A nanobody against ThiS, change by change

The target is ThiS from Pseudomonadota, a small sulfur carrier protein of thiamine biosynthesis.

Target sequence: MANVVCAQRLGDVGPLEPATYRGETVRDVLDAAAVDYPRLKNYVLDDQGRVRKHVAIFVGGSMQPRETVLDTVLGDADDLYIMQALSGG

The binder is a nanobody of 119 residues, numbered sequentially along the chain and not by an antibody scheme.

Starting sequence: EVQLVESGGGVVQPGGSLRLSCAASGSTVSGNDTAWYRQAPGKQRELVALITGSGSTYSADSVKGRFTISRVNAKDTVYLQMNSLRPEDTALYYCYMDTVVDGENYDYWGQGTLVTVSS

Modelled complex:
């Protein structure tokens, strides 16, 4: 079980308060959350299924590389925080 | 007008500590996302740590366990406690605030404070 929360700037994209979803990886949890938040995957992922460069994803309080984050295994009490990344852009 | 003023940078030996301060004026830090970014010579600016409007904290993996972001709302000030400093932490450190006014988000940046970790 992992909590998903988005930064306030993403209010029409994903949950602004922690919402709990099942999944073993970040990808699994995003897929589950996208059922409730149909705009979420399009915001986070490009047409090739890669995390967009303007998106930062934190797992367990720590930012993960965009290139590998979707396959990151979520541990107990991990949360997933999604925000617009301002570095580079 | 919102202004962010960083202080606390300096020269320190590896393994040392520094505490950076970011004082906000023209807005409060309560309810707004505030972050520290850094830019080393020849590198892209990167997020170091974030404290959300609600007080949740997040950090870059490279500083996890060493840097702690905190906030004192009564002073409208955000801090970055930097411990176990390494030469690769050498950078210009910027304060950033995402402020919501009338439903719109505005980005504010400080001018930066330099941290040099020299062996």
């Amino acid at each position: 079980m992992a909590n998903v929360v988005c930064a306030q700037r993403l209010g029409d994209v994903g949950p602004l308060e922690p919402a709990t979803y099942r999944g073993e990886t970040v990808r699994d949890v995003l897929d589950a959350a996208a059922v409730d938040y149909p705009r979420l995957k399009n915001y986070v992922l490009d047409d090739q299924g890669r995390v967009r460069k303007h998106v930062a994803i934190f797992v367990g309080g720590s930012m993960q590389p965009r290139e590998t984050v979707l396959d990151t295994v979520l541990g107990d009490a991990d949360d997933l925080y999604i925000m617009q990344a301002l570095s580079g852009g | 007008e919102v202004q962010l003023v960083e202080s606390g940078g300096g020269v320190v030996q590896p393994g040392g500590s520094l505490r950076l301060s970011c004082a906000a004026s023209g807005s409060t830090v309560s309810g707004n996302d505030t972050a520290w970014y850094r830019q080393a010579p020849g590198k892209q600016r990167e997020l170091v740590a974030l404290i959300t409007g609600s007080g949740s904290t997040y950090s870059a993996d490279s500083v996890k366990g060493r840097f702690t972001i905190s906030r004192v709302n009564a002073k409208d000030t955000v801090y970055l406690q930097m411990n176990s400093l390494r030469p690769e932490d050498t950078a210009l450190y910027y304060c950033y605030m995402d402020t919501v006014v009338d439903g719109e988000n505005y980005d504010y940046w400080g001018q930066g404070t330099l941290v040099t970790v020299s062996s």

The site combines a polar loop, carrying the target's Q8 and R9, with a largely hydrophobic surface formed by its F58, Y81 and M83. The target's G61 to M63 lie to one side, and its L86 is near the C-terminus. At the start, the nanobody's CDR3 meets the polar loop, CDR2 covers Y81, and framework residues lie against L86.

All the structures and binding effects here are computed, and it would take experiments to confirm them. Each candidate is built on the best design so far, called the template, and is compared with it. Changes are always in the binder.

We begin with N105D in CDR3, where the asparagine rests against the target's R9. The prediction is essentially level, and the template stays. The aspartate forms a salt bridge with R9, but the binder's D98 and D107 already pair with that arginine, so another negative charge may have little to add.

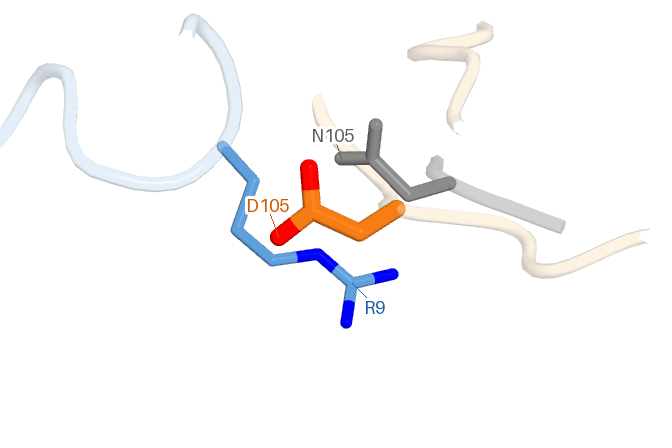
N105D beside the target's R9, with the old side chain in gray, the new one in orange and target residues in blue. The close-ups each come from a single predicted structure, whose polar contacts are dashed; the text goes by what most predictions agree on, which may be fewer bonds.

Next is Y58T in CDR2. This tyrosine lies across the target's F58, G61 and Y81. The candidate comes out behind in the prediction, with no reliable placement on the target. A short, polar threonine probably cannot cover the surface that the ring did.

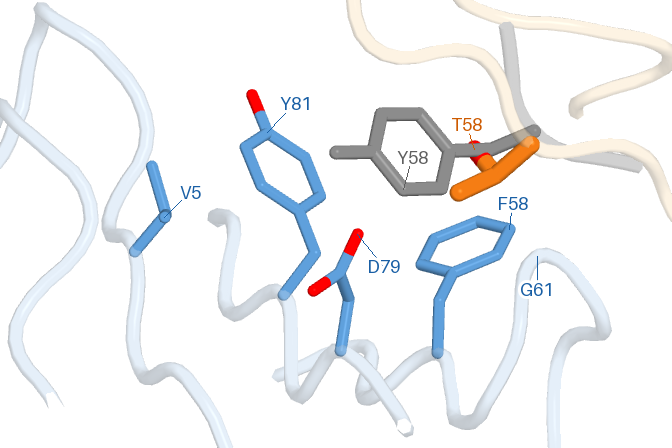
Y58T with the target's F58, G61 and Y81.

Now Y58V at the same position is paired with T52F, which replaces a CDR2 threonine touching the target's Y81. The modelled interaction holds about steady, and neither change is kept. Valine retains the tyrosine's three partners, and phenylalanine reaches the target's A7 as well as Y81. The binder's S59, however, loses a backbone hydrogen bond to the target's M63, so gains and losses may cancel.

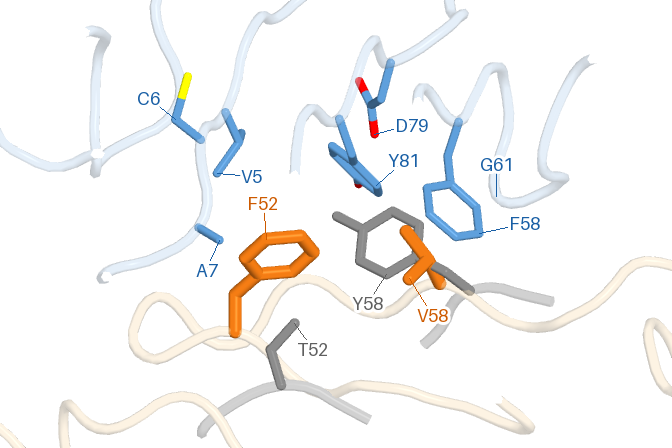
Y58V and T52F with the target's A7, F58, G61 and Y81.

Another candidate combines T57I, Y58F, Y96L and N105L. The binder's T57 grazes the target's G61 and its Y58 covers the aromatic patch, while in CDR3 its Y96 and N105 meet the target's L86 and R9, respectively. The modelled interaction gets weaker. No dependable structure emerges, so the cost cannot be assigned to any one change.

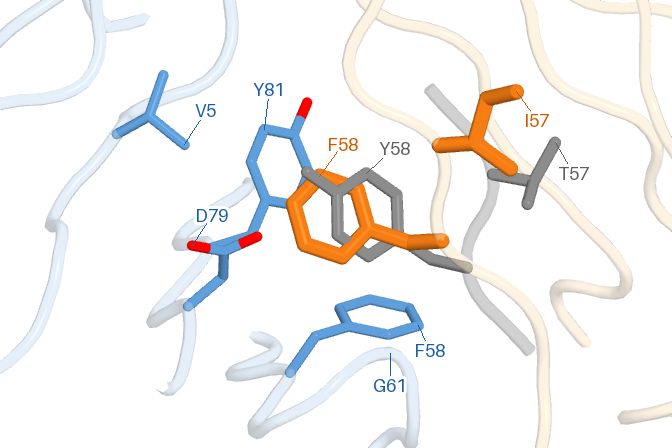
Y58F and T57I with the target's F58, G61 and Y81.

Then come T57R, S59L, D98E and Y106I. The binder's T57 and Y106 only brush the target, but its S59 makes backbone hydrogen bonds with the target's G61 and M63, and its D98 forms a salt bridge with R9. This set falls behind in the prediction, and its position on the target is uncertain. Disturbing the backbone pairing or the salt bridge could be responsible.

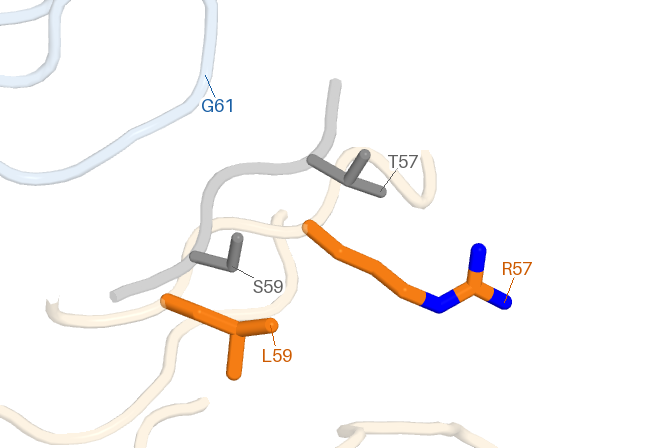
S59L and T57R near the target's G61.

With N105H we return to the asparagine lying against the target's R9. The candidate comes out far ahead in the prediction and becomes the template. Histidine contacts both Q8 and R9 of the target, and in CDR1 the binder's G31 and D33 gain hydrogen bonds to Q8. A flat, polar ring can lie along glutamine and arginine side chains, and here it may settle the loop between CDR3 and CDR1.

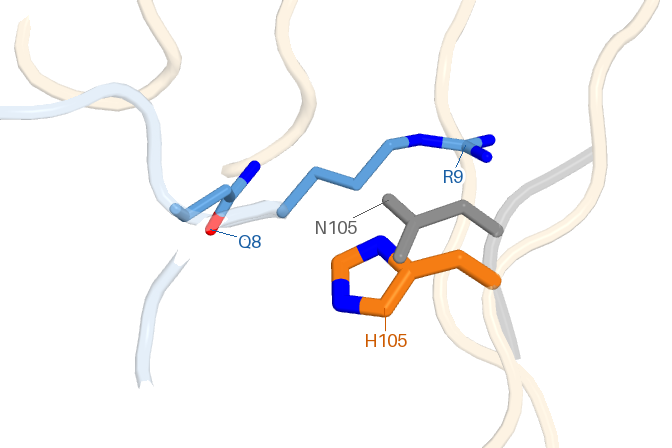
N105H with the target's Q8 and R9.

On this template, T52F is tried alone, replacing the threonine against the target's Y81. The modelled interaction gets much weaker, and the complex has no trustworthy arrangement. The ring was tolerated earlier alongside a valine at binder position 58, so it may need room that the tyrosine there denies it.

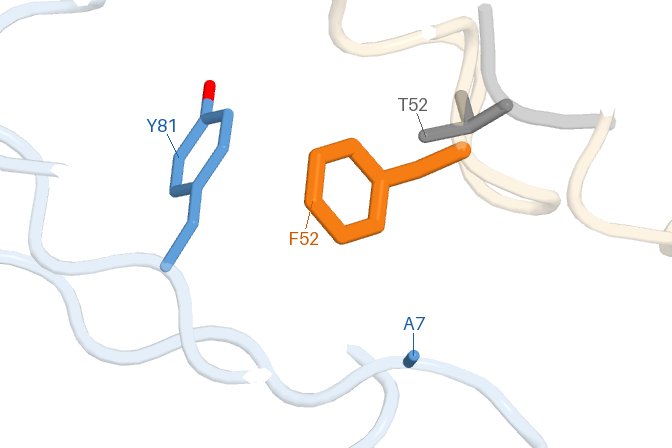
T52F with the target's A7 and Y81.

The next candidate carries G31T, D33Y, L50G and Y58N. The binder's G31 and D33 hydrogen bond to the target's Q8, while its L50 and Y58 both lean on the target's Y81. In the prediction it lands far behind, without a convincing placement. Polar and hydrophobic contacts are altered together, and either could matter.

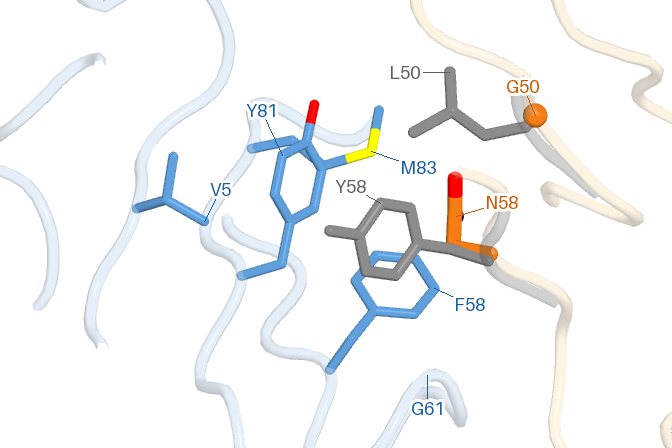
Y58N and L50G near the target's F58, Y81 and M83, with the variant laid onto the earlier design's pose.

Consider Y58L alone, at the tyrosine spanning the target's F58, G61 and Y81. The modelled interaction weakens. Leucine keeps both aromatic partners but loses G61, and the CDR1 hydrogen bonds to the target's Q8 are rearranged. The binder's Y37 also loses a hydrogen bond to the backbone of the target's L86. With these neighbours, the tyrosine seems to help seat the whole interface.

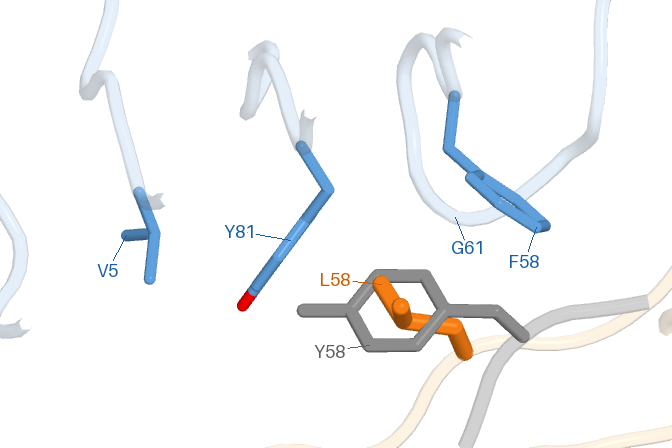
Y58L with the target's F58, G61 and Y81.

L50F replaces the CDR2 leucine that touches the target's Y81. This candidate trails far behind in the prediction. The ring adds contact with the target's M83, but the binder's L47 leaves the target's F58, and its S59 loses the backbone bond to G61. The added contact appears to come at the expense of the neighbours' fit.

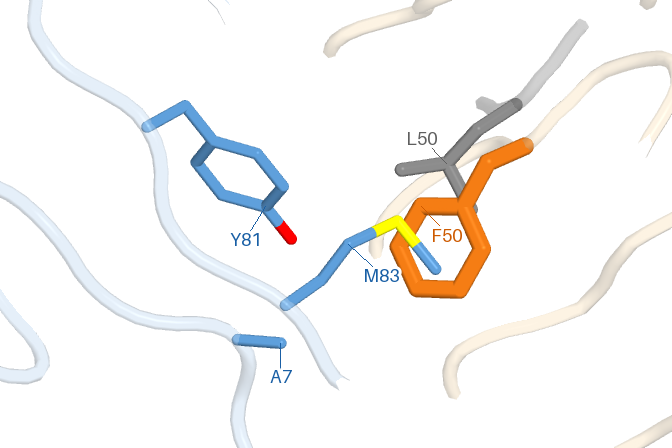
L50F with the target's A7, Y81 and M83.

D33Y now isolates the CDR1 aspartate, which rests on the target's Q8 and hydrogen bonds to it. The result is a much weaker modelled interaction, with no settled binding mode. A small hydrogen bond acceptor probably suits this spot better than a bulky ring.

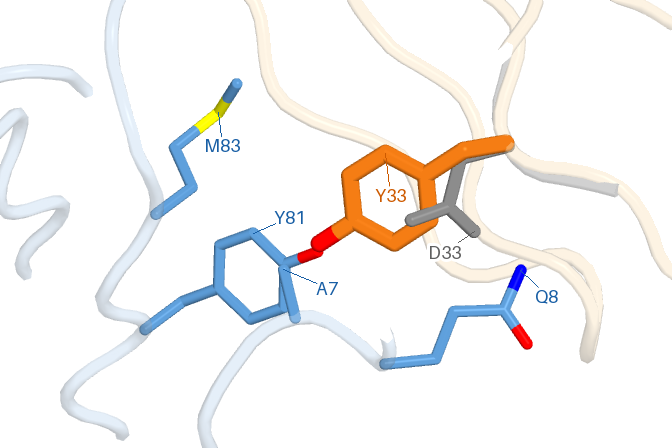
D33Y near the target's A7 and Q8, with the variant laid onto the earlier design's pose.

We next pair T52F with G53S. The threonine touches the target's Y81, and the adjacent glycine has no consistent partner. The pair comes out far behind in the prediction and cannot be placed with confidence. The serine evidently does not offset the cost seen with T52F alone.

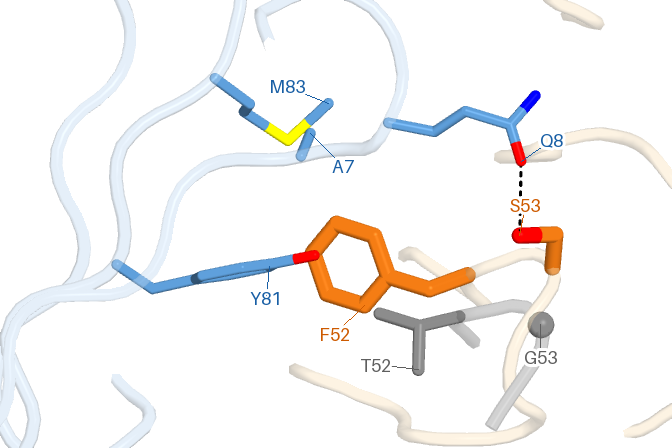
T52F and G53S with the target's A7, Q8 and Y81.

G53S, at that same free glycine, is then combined with Y58L, at the tyrosine on the aromatic patch. The modelled interaction is much weaker. Serine reaches the target's Q8 and leucine keeps the tyrosine's partners, but the binder's L47 leaves the target's M83 and its Y37 loses the bond to L86. Those more distant losses may outweigh the local gain.

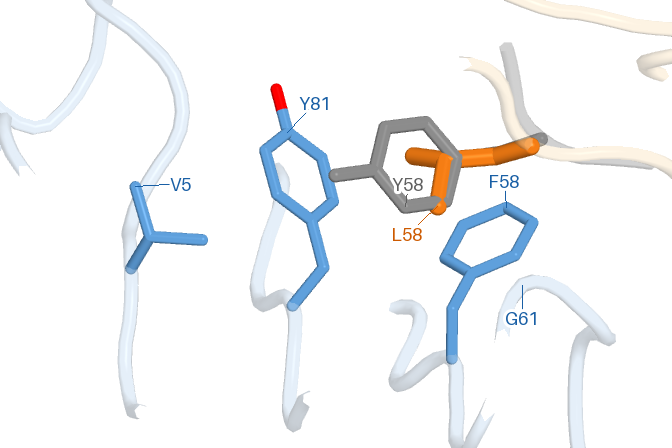
Y58L with the target's V5, F58, G61 and Y81.

Another candidate joins Y58L, again replacing the tyrosine over the target's F58, G61 and Y81, to S56V, at a CDR2 serine with no steady contact. The prediction puts it far behind. The binder shifts, with valine meeting the target's P18 and leucine lying on its D79 and Y81. Trading the target's F58 for a charged neighbour is probably a poor exchange for a leucine.

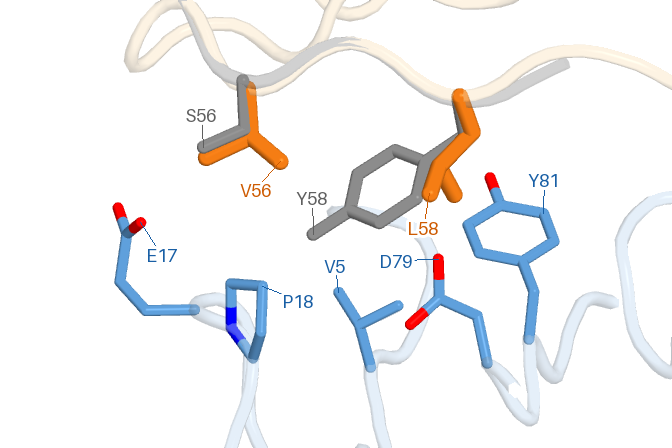
Y58L and S56V with the target's P18, D79 and Y81, with the old binder laid onto the new pose.

Now take L50Y, T52F, S56V and Y58L together. The binder's L50, T52 and Y58 all touch the target's Y81, with Y58 also covering F58 and G61, while its S56 has no regular partner. This candidate comes out ahead in the prediction, and all four changes enter the template.

The binder again shifts. Its Y50 lies on the target's M83 and hydrogen bonds to Q84, and its F52 spreads over the target's V5, C6, A7 and Y81. Its V56 meets P18, and its L58 sits on the target's F58 and Y81. The binder's D61 now pairs with the backbone of the target's G61. Only L50Y and T52F separate this candidate from the previous one, so between them they account for the reversal. Plausibly the smaller leucine makes room for the rings, which in turn cover more of the target.

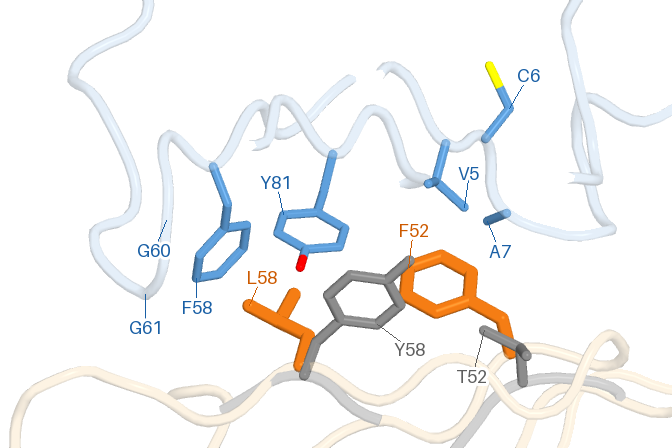
Y58L and T52F with the target's V5, C6, A7, F58 and Y81, with the old binder laid onto the new pose.

From there we try G53S and T57I. The glycine has no lasting contact, and the threonine just skims the target's Y81. The modelled interaction gets stronger, and both changes are carried forward. Neither new side chain does more than brush the target. Elsewhere, the binder's S54 gains contact with the target's E17, and its R45 meets L86 as its Y96 leaves that residue. The contacts do not clearly explain the gain, though a subtly reshaped CDR2 might.

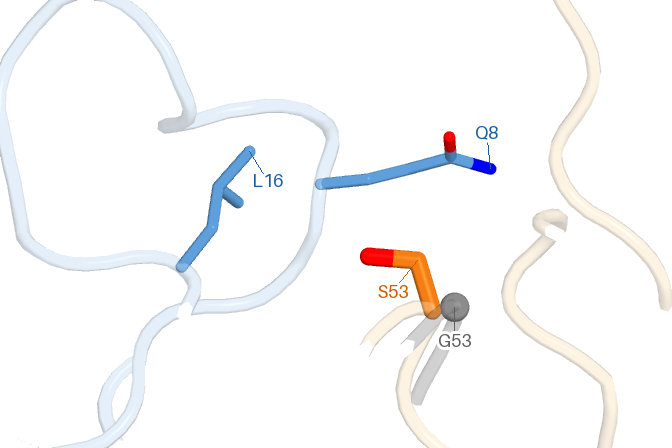
G53S with the target's Q8 and L16.

D33L replaces the aspartate that now lies against the target's Q8 and hydrogen bonds to its backbone. The candidate drops far behind in the prediction, with no credible docking. Leucine's side chain cannot accept that bond, and together with D33Y this suggests a need for a compact, polar residue.

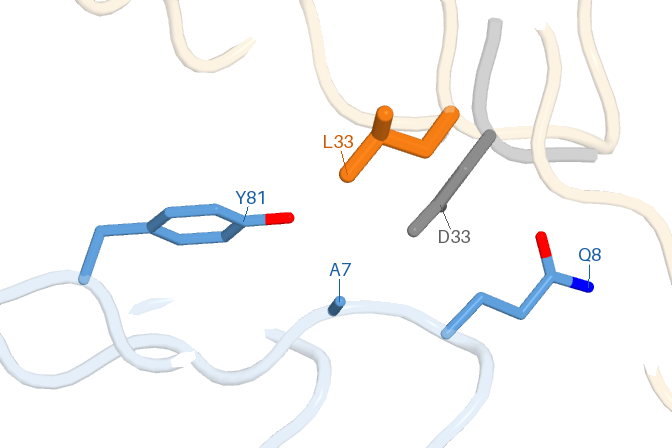
D33L with the target's A7, Q8 and Y81.

Next are G31Y, N32Y, Y50K and Y96E. The binder's G31 grazes the target's Q8 and its N32 hydrogen bonds to it. Its Y50 and Y96 both hydrogen bond to the target's Q84, and Y50 also covers M83. The modelled interaction becomes much weaker. Lysine still touches M83, but both bonds to Q84 disappear, and the binder's Y32 hardly reaches Q8. A new backbone bond from its Y31 to Q8 apparently cannot compensate, although no change is tested separately.

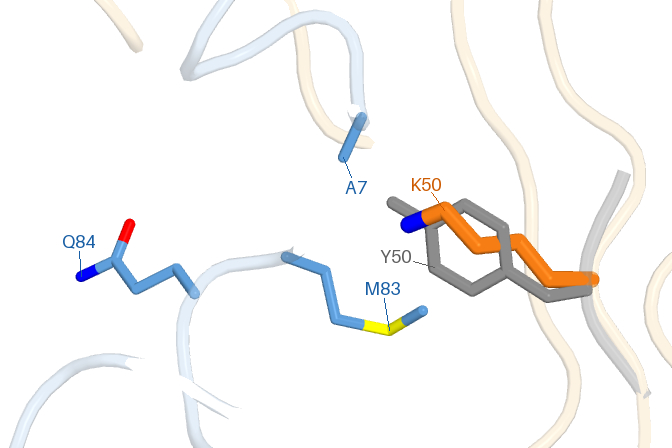
Y50K with the target's A7, M83 and Q84.

Another set is N32W, S53G, L58H and H105N. The binder's N32 hydrogen bonds to the target's Q8, its S53 brushes Q8 and L16, its L58 sits on the aromatic patch, and its H105 contacts Q8 and R9. The candidate comes out far behind in the prediction. The new histidine gains a bond to the backbone of the target's G60, but the binder's positions 32, 98 and 105 all loosen their hold on Q8. Despite new bonds to Q8 elsewhere, that loss is a likely contributor, given the earlier effect of N105H.

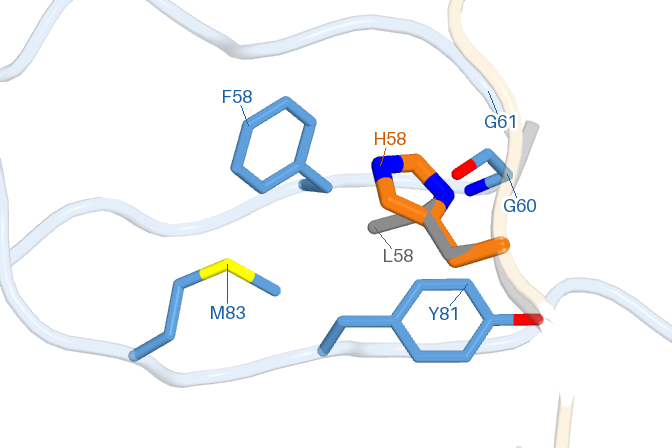
L58H with the target's F58, G60, G61 and Y81.

The best design overall carries L50Y, T52F, G53S, S56V, T57I, Y58L and N105H. It comes out far ahead of the start in the prediction, and its interface is modelled with confidence.

Final sequence: EVQLVESGGGVVQPGGSLRLSCAASGSTVSGNDTAWYRQAPGKQRELVAYIFSSGVILSADSVKGRFTISRVNAKDTVYLQMNSLRPEDTALYYCYMDTVVDGEHYDYWGQGTLVTVSS

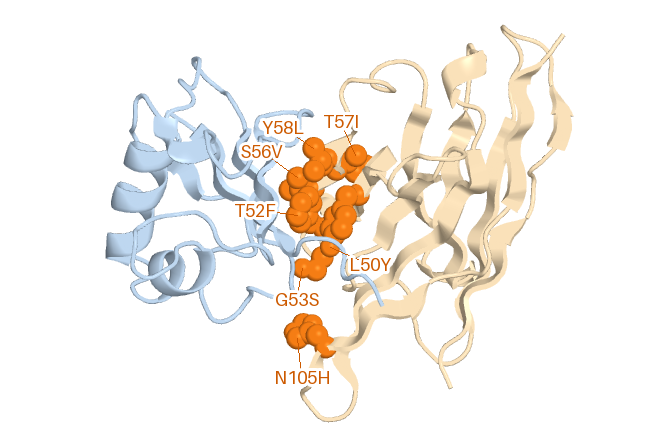
The whole final complex, with the target in pale blue, the binder in pale orange and side chains that differ from the start as orange spheres.

So what does this target want? At its Q8 and R9, the predictions favor polar partners. The binder's N32 and D33 supply hydrogen bonds, its D98 and D107 supply salt bridges, and a histidine at 105 lies along both target residues. That histidine is the clearest gain from a single change.

Across the target's strands, the predictions favor a matched set of CDR2 side chains: a tyrosine at 50 for M83 and Q84, a phenylalanine at 52 for V5 to A7 and Y81, a valine at 56 for P18, and a leucine at 58 for F58 and Y81. Around them, the binder's Y96 bonds to the target's Q84, its L47 lies on F58, its D61 pairs with the backbone of G61, and its Y37, R45 and W109 surround L86.

The predictions argue against large or hydrophobic replacements for the binder's D33, and show no benefit from another acid at 105. They also argue against introducing the CDR2 changes piecemeal. T52F and Y58L each weaken the modelled interaction alone, yet both belong to the combination that the predictions favor most.